User: What is the target, and where does the binder sit on it?

Expert: It is glycine cleavage system H protein, a small carrier of a lipoyl group. The binder, a nanobody, sits where helices and strands form a hydrophobic patch bordered by charged residues. All structures here are computed, and each effect on binding is a prediction about the modelled interface, not a measurement.

User: The target sequence is: MSLPESFSYSEDHEWIDAIADSAAGATVKVGITSVATDRLGEVVFAELPQVGDSVEAGETCGEVESTKSVSDLYSPVTGTVTAVNDAVHDDYSIINNDPFGDGWLFEVEVESVGKLLTADEYAEANGV

The starting nanobody is: QVQLQESGGGLVQAGGSLRLSCAASGSRHPMDEMGWYRQAPGKQRELVAVIDSGGTIYADSVKGRFTISRDNAKNTVYLQMDSLRPEDTAVYYCNAIDAKVFLAEYWGQGTQVTVSS

Computed backbone of the complex, before any changes:
């Protein structure tokens, strides 16, 4: 699965569906990358922030559990959660099957961004 | 970006000692597991020692001679190698796993250890 060029990526394998320089003041979706899902294998549980929660760039805001391990979710941005993808709780496998689309996790009204990479920088860092 | 840097390799006579170090830079937290592997010319890379919160594991060939330890504040793993033998000659690689970041695995570039008879 290719990395969307219009997304930005954290070193912790989270994405936002916007270019980092234009994200402040916008509402973005957040998810985890195909690099993360390939390592995790089958996702069996996710603990997500709730609508109205504050998240802080680089800090934990949830977790994703697979058959292999439990990993922390680190927010790629600082802001307020505006939506959560309820479809994830109906079928966690959408995270594996469409990590950059239907597998989005939550939406944030962005105050500021953390350290984010372009798709090319993220691909280089992860050998993809 | 996480990087592992080994140091402390070199040439030593049989019966001597070396201490290897490997520092993980670019990580916000200690690695879940760190360890040492080695590869001699013409051989497959093999486990030497691993340390995590549950304890340590050593290859049988190094038990009693090598000691792995770590300093979580420095995000650094060490390998004390005593009673070295010519068959310990290899490139030694640092390895680390971060389960909190989706089982990310990192390798160092390696440091040469040569044990002369």
């Amino acid at each position: 699965m290719s990395l969307p060029e219009s997304f930005s990526y954290s070193e912790d394998h989270e994405w936002i569906d916007a270019i980092a320089d234009s994200a402040a003041g916008a509402t973005v979706k957040v998810g985890i990358t195909s690099v993360a899902t390939d390592r995790l294998g089958e996702v069996v549980f996710a603990e997500l922030p709730q609508v109205g929660d504050s998240v802080e760039a680089g800090e934990t805001c949830g977790e994703v559990e697979s058959t292999k391990s439990v990993s922390d979710l680190y927010s790629p941005v600082t802001g307020t959660v505006t939506a959560v993808n309820d479809a994830v709780h109906d079928d966690y496998s959408i995270i594996n099957n469409d990590p950059f689309g239907d597998g989005w996790l939550f939406e944030v009204e962005v105050e500021s961004v953390g350290k984010l990479l372009t798709a090319d920088e993220y691909a280089e860092a992860n050998g993809v | 970006q996480v990087q592992l840097q080994e140091s402390g390799g070199g040439l030593v006579q049989a019966g001597g000692s070396l201490r290897l170090s490997c520092a993980a830079s670019g990580s916000r937290h200690p690695m879940d597991e760190m360890g040492w592997y080695r590869q001699a010319p013409g051989k497959q890379r093999e486990l030497v020692a691993v340390i995590d919160s549950g304890g340590t594991i050593y290859a049988d060939s190094v038990k009693g001679r090598f000691t792995i330890s770590r300093d979580n504040a420095k995000n650094t793993v060490y390998l004390q190698m005593d009673s070295l033998r010519p068959e310990d000659t290899a490139v030694y690689y640092c390895n680390a796993i971060d389960a909190k970041v989706f089982l990310a695995e990192y390798w160092g570039q390696g440091t040469q250890v040569t044990v002369s008879s």

Which parts meet?

Expert: Numbering sequentially along each chain, rather than by an antibody scheme, the binder's CDR3 residues 99 to 103 make most contacts, joined by Arg28 in CDR1 and Gln1 in the framework. This design is the first baseline.

User: The binder's Arg28 forms a salt bridge with target Asp12, hydrogen-bonds to the Gly58 backbone and rests against Tyr74. Does the nanobody bind better with R28W?

Expert: No, predicted binding is about the same, so the baseline stays. Tryptophan makes no stable target contact, which leaves its tolerance unexplained.

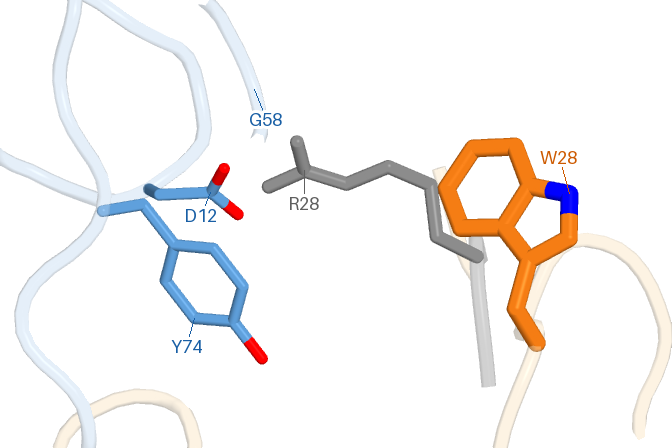
R28W near target Asp12, Gly58 and Tyr74, with the old side chain gray, the new one orange and target residues blue. These views use one predicted model apiece and draw its polar contacts as dashes; the description keeps to bonds found in a majority of the models.

User: In CDR3, Ala104 only grazes target Arg39. How would binding shift with A104M?

Expert: It is predicted to strengthen, and this variant becomes the baseline. Methionine lies against target His13, Val35 and Arg39, probably filling space that alanine leaves empty. Arg39 also gains a hydrogen bond to the binder's Leu103 backbone and a salt bridge with its Glu105.

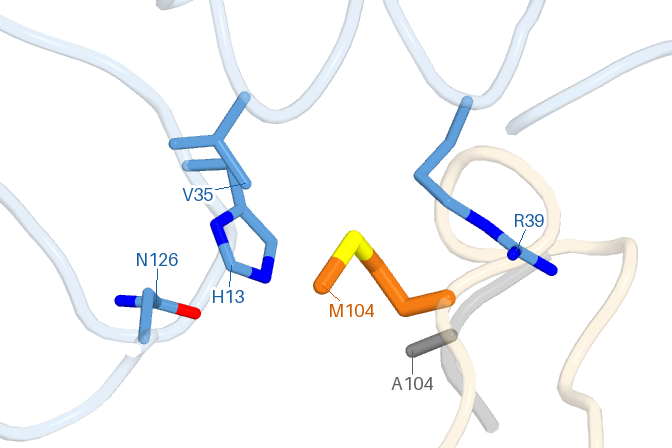
A104M beside target His13, Val35 and Arg39.

User: The binder's Phe102 nestles among target His13, Ile32, Ala36, Leu40, Val64 and Ser71, and Glu105 pairs with Arg39. Do F102M and E105D together disrupt association?

Expert: Yes, severely in the prediction, which finds no reliable binding arrangement. Losing the ring or shortening the acid could each contribute, but this variant cannot separate them.

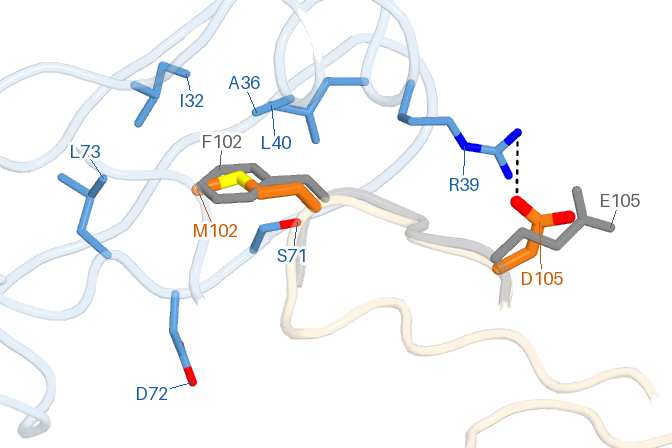
F102M and E105D with target Ile32, Ala36, Arg39 and Leu40.

User: CDR3's Val101 brushes target Asp12, His13 and Ser71. Is complex formation favoured or disfavoured by V101W?

Expert: Strongly disfavoured, by prediction, and the binder's placement becomes uncertain. The large, rigid indole may not fit here.

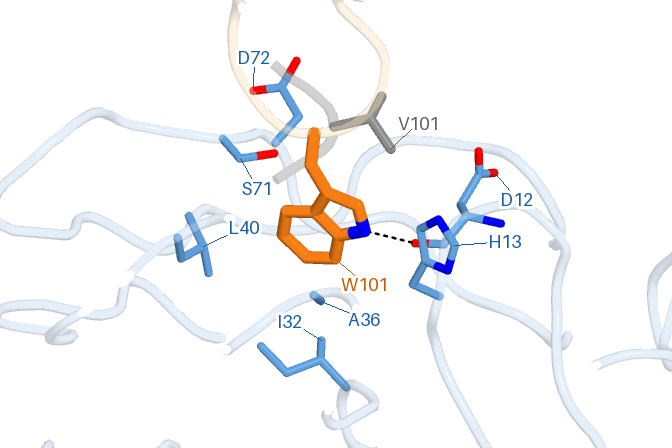
V101W with target Asp12, His13 and Ser71.

User: Next to it, Lys100 shares a backbone-to-backbone hydrogen bond with target Asp72. Does K100A improve binding?

Expert: No, computed binding is about the same, so lysine stays. Alanine keeps that bond, though the binder's Gln1 stops packing against target Glu11. The lysine side chain apparently adds little.

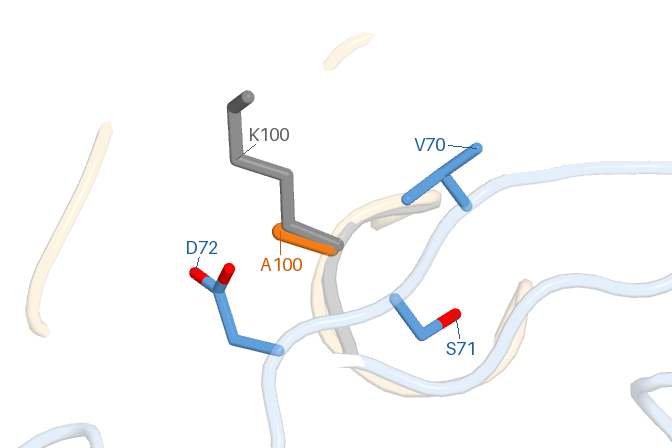
K100A beside target Val70, Ser71 and Asp72.

User: Arg28 still engages target Asp12, Gly58 and Tyr74. How would binding shift with R28D?

Expert: It is expected to weaken greatly, with no dependable pose. An acid facing Asp12 plausibly turns attraction into repulsion, which neutral tryptophan would not do.

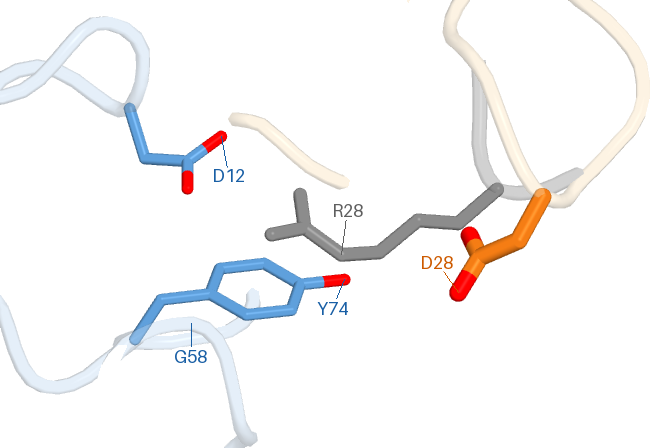
R28D laid onto the baseline's pose, near target Asp12, Gly58 and Tyr74.

User: Met31 in CDR1 has no lasting target contact, while Met104 touches target His13, Val35 and Arg39. Does M31F with M104A disrupt association?

Expert: Yes, predicted association weakens. Phe31 makes no stable contact either, and Ala104 only skims His13 and Arg39. The binder's Leu103 and Glu105 lose their bonds to Arg39. This reverses the earlier gain, suggesting M104A is responsible, though M31F is not tested alone.

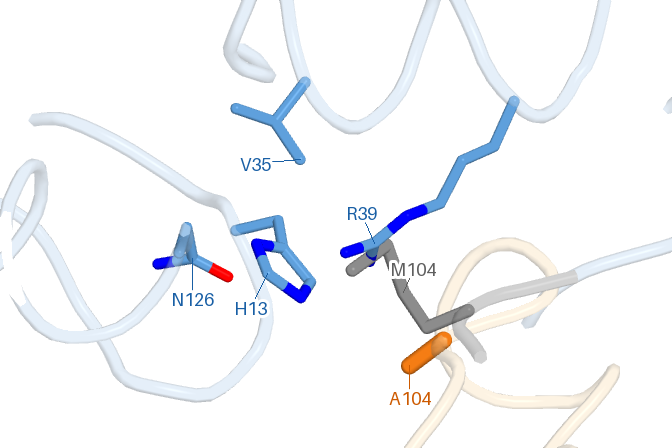
M104A beside target His13, Val35 and Arg39.

User: Phe102 occupies the target patch around Ile32, Ala36 and Leu40. Is complex formation favoured by F102L alone?

Expert: It is predicted to be heavily disfavoured, and no convincing complex emerges. Leucine is hydrophobic too, so the patch probably needs the size and flat shape of the ring.

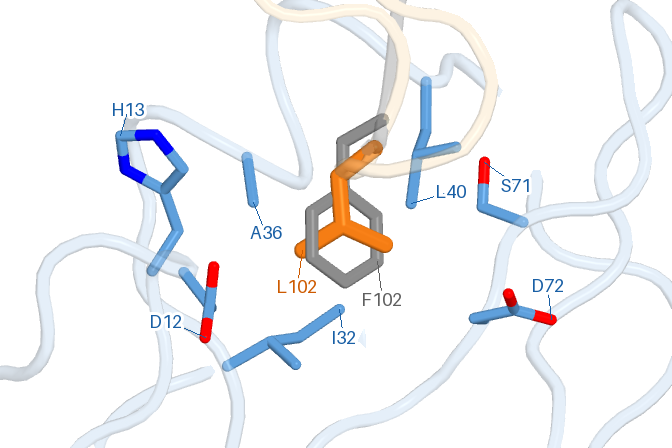
F102L with target His13, Ile32, Ala36 and Leu40.

User: Val101 lightly touches target Asp12, His13 and Ser71, and Met104 lies on His13, Val35 and Arg39. Does the nanobody bind better with V101K plus M104A?

Expert: No, worse in the prediction. Lys101 gains a salt bridge with Asp12, but Ala104 hardly reaches Arg39. The binder's Leu103 loses its bond to Arg39, and Gln1 lets go of target Glu11. Any benefit from lysine seems too small to offset these losses.

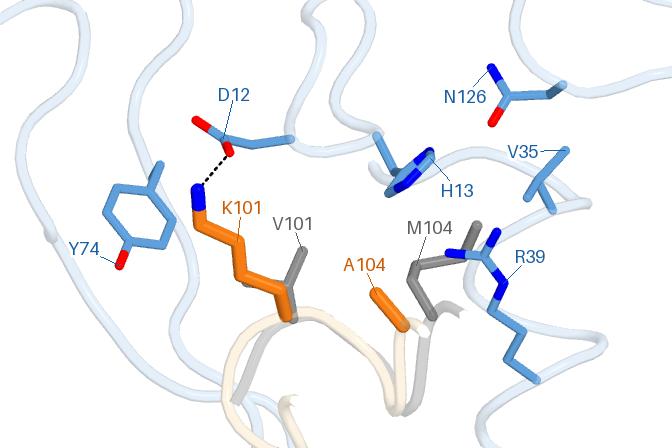
V101K and M104A with target Asp12, His13, Val35 and Arg39.

User: CDR3's Leu103 leans on target Lys68 and Ser69, and its backbone bonds to Arg39. How would binding shift with L103F?

Expert: It would likely weaken, according to the prediction. Phenylalanine keeps Arg39 and Ser69 but loses Lys68, perhaps because a flat ring fits against that side chain less well.

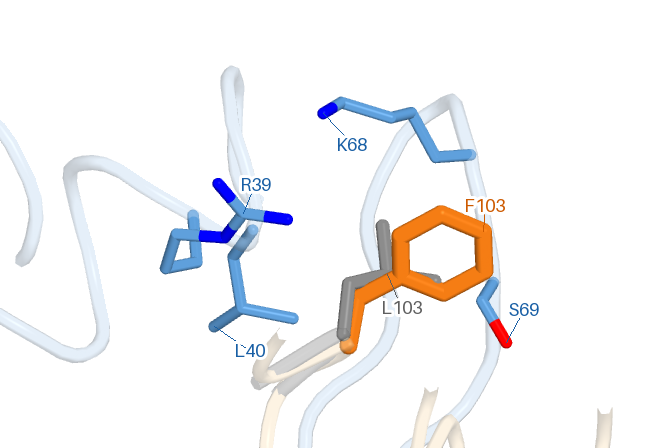
L103F among target Arg39, Lys68 and Ser69.

User: Lys100 holds target Asp72 through its backbone, and Val101 grazes Asp12, His13 and Ser71. Do K100R and V101K together disrupt association?

Expert: No, predicted association is promoted, making this the new baseline. Arg100 keeps the backbone bond and adds salt bridges with target Glu63 and Asp72. Lys101 pairs with Asp12 and touches His13, while Phe102 loses contact with Val64. Positive charges plausibly suit this acidic edge, though neither substitution can be credited alone.

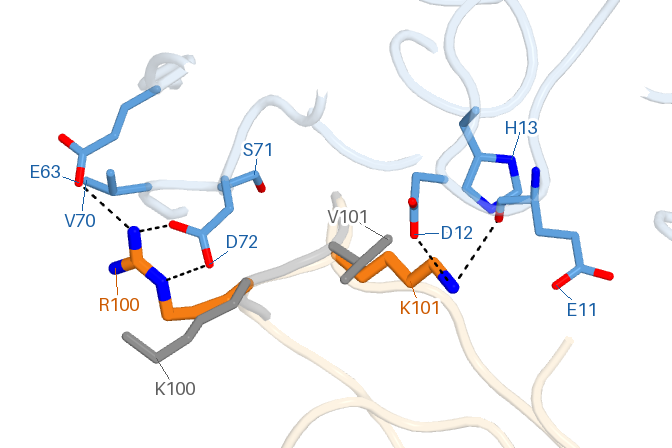
K100R and V101K with target Asp12, His13, Glu63 and Asp72.

User: Met104 sits against target His13, Val35 and Arg39. Is complex formation favoured or disfavoured by M104Y?

Expert: Sharply disfavoured, as modelled. Tyrosine keeps His13 and Arg39 and hydrogen-bonds to target Asn126, but loses Val35. Farther away, the binder's Arg28 loses its bond to Gly58, and Gln1 its packing on Glu11. The stiff ring may nudge the whole binder out of position.

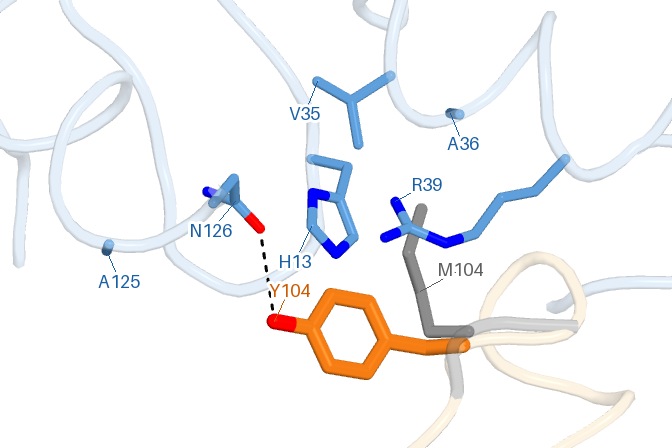
M104Y with target His13, Val35, Arg39 and Asn126.

User: Lys101 now touches target His13 and forms a salt bridge with Asp12. Does K101L give better binding?

Expert: Yes, predicted binding improves, and the baseline takes on Leu101. It contacts target Asp12, His13 and Tyr74, while Arg100 loses some packing on Asp72. A snug nonpolar fit seems worth more here than the salt bridge.

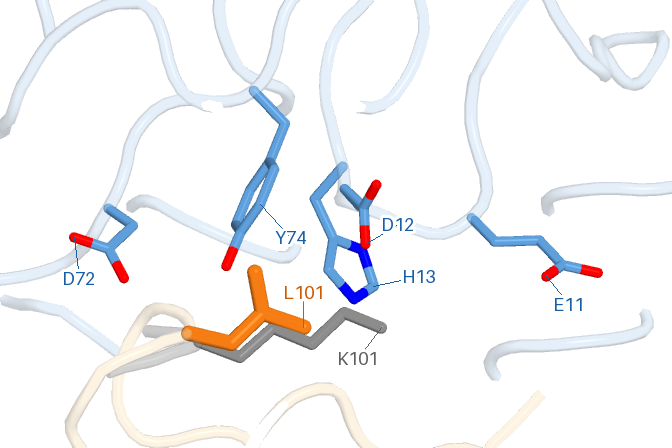
K101L beside target Asp12, His13 and Tyr74.

User: Phe102 remains in the target's hydrophobic patch, and Glu105 still pairs with Arg39. How would binding shift with F102N and E105Y?

Expert: It is predicted to weaken drastically, leaving no trustworthy pose. The pair puts a small polar group in the patch and removes Arg39's charged partner. Given F102L, losing the ring might be enough.

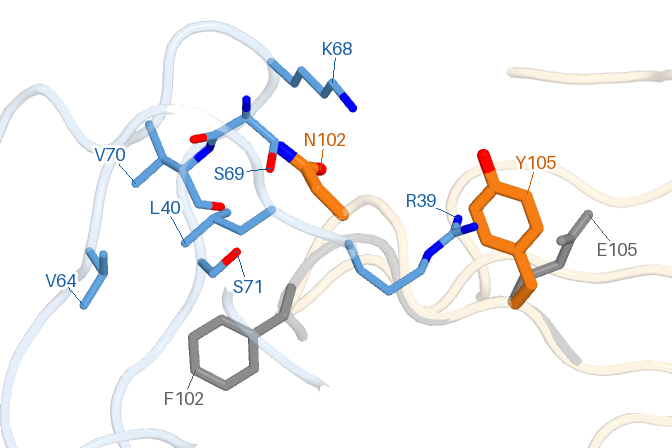
F102N and E105Y laid onto the baseline's pose, near target Arg39, Leu40 and Ser71.

User: Arg100 forms salt bridges with target Glu63 and Asp72 and bonds to the backbones of Val70 and Asp72. Does R100I disrupt association?

Expert: Yes, badly in the prediction, and the docking becomes unreliable. Since an earlier baseline tolerates alanine here, lost charge may be only part of the reason. A branched, hydrophobic side chain may also sit poorly among these acids.

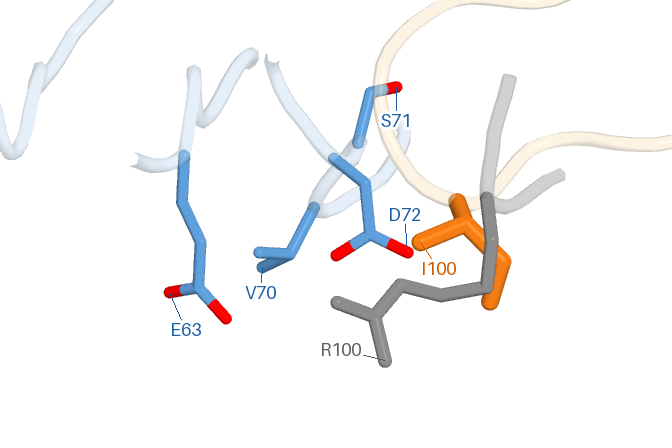
R100I laid onto the baseline's pose, near target Glu63, Val70 and Asp72.

User: Leu101 contacts target Asp12, His13 and Tyr74, while Leu103 contacts Arg39, Lys68 and Ser69. Is complex formation favoured by L101Y with L103E?

Expert: It is computed to be strongly disfavoured, with no clear binding mode. Tyrosine may crowd position 101, as suspected for tryptophan, and glutamate may forfeit leucine's nonpolar packing. Their separate effects are unknown.

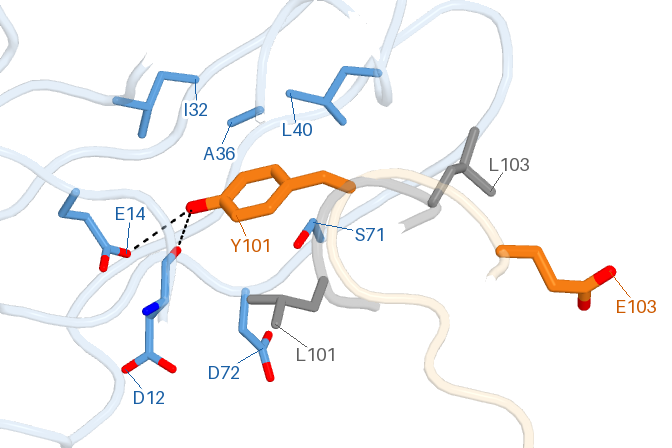
L101Y and L103E with target Asp12, Glu14, Leu40 and Ser71.

User: Arg28 keeps its contacts with target Asp12, Gly58 and Tyr74. Does the nanobody bind better with R28L?

Expert: No, predicted binding is far worse. Leucine only brushes Asp12, and the binder's Arg100 loses its salt bridge with Glu63. Arginine may help orient the binder, but tryptophan drops the same contacts without penalty in the starting design, so the explanation is incomplete.

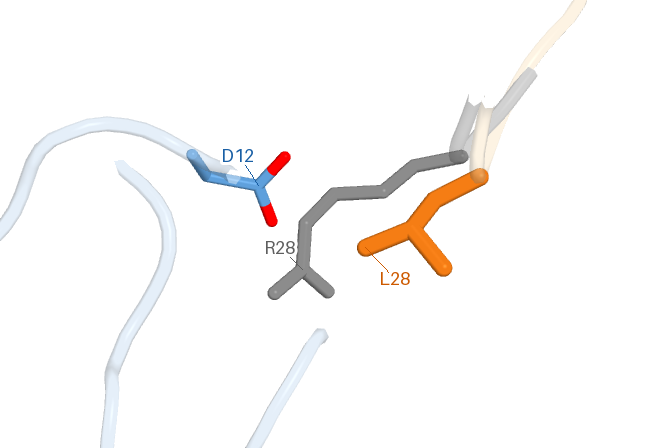
R28L near target Asp12, with the baseline laid onto the variant's pose.

User: Which design comes out best overall?

Expert: The one carrying K100R, V101L and A104M. Its predicted binding is far better than the start's, with moderate confidence in the interface.

Its sequence is: QVQLQESGGGLVQAGGSLRLSCAASGSRHPMDEMGWYRQAPGKQRELVAVIDSGGTIYADSVKGRFTISRDNAKNTVYLQMDSLRPEDTAVYYCNAIDARLFLMEYWGQGTQVTVSS

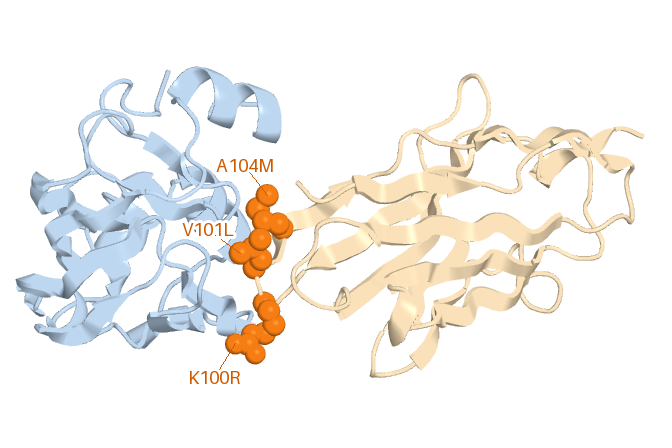
The final complex, with the target pale blue, the binder pale orange and side chains differing from the start as orange spheres.

User: What does this target want from a binder?

Expert: The predictions favour a CDR3 built around Phe102, whose ring fills the target patch of His13, Ile32, Ala36 and Leu40. Around it they favour flexible, nonpolar side chains: Leu101 against target His13 and Tyr74, Leu103 against Lys68 and Ser69, and Met104 against Val35 and Arg39. At the edges they favour complementary charges, with binder Arg100 facing Glu63 and Asp72, and Arg28 facing Asp12. Glu105 facing Arg39 fits that pattern, though it is never changed alone.

They argue against replacing Phe102, putting aromatic rings at 101, 103 or 104, shrinking 104 to alanine, and using isoleucine at 100 or aspartate or leucine at 28.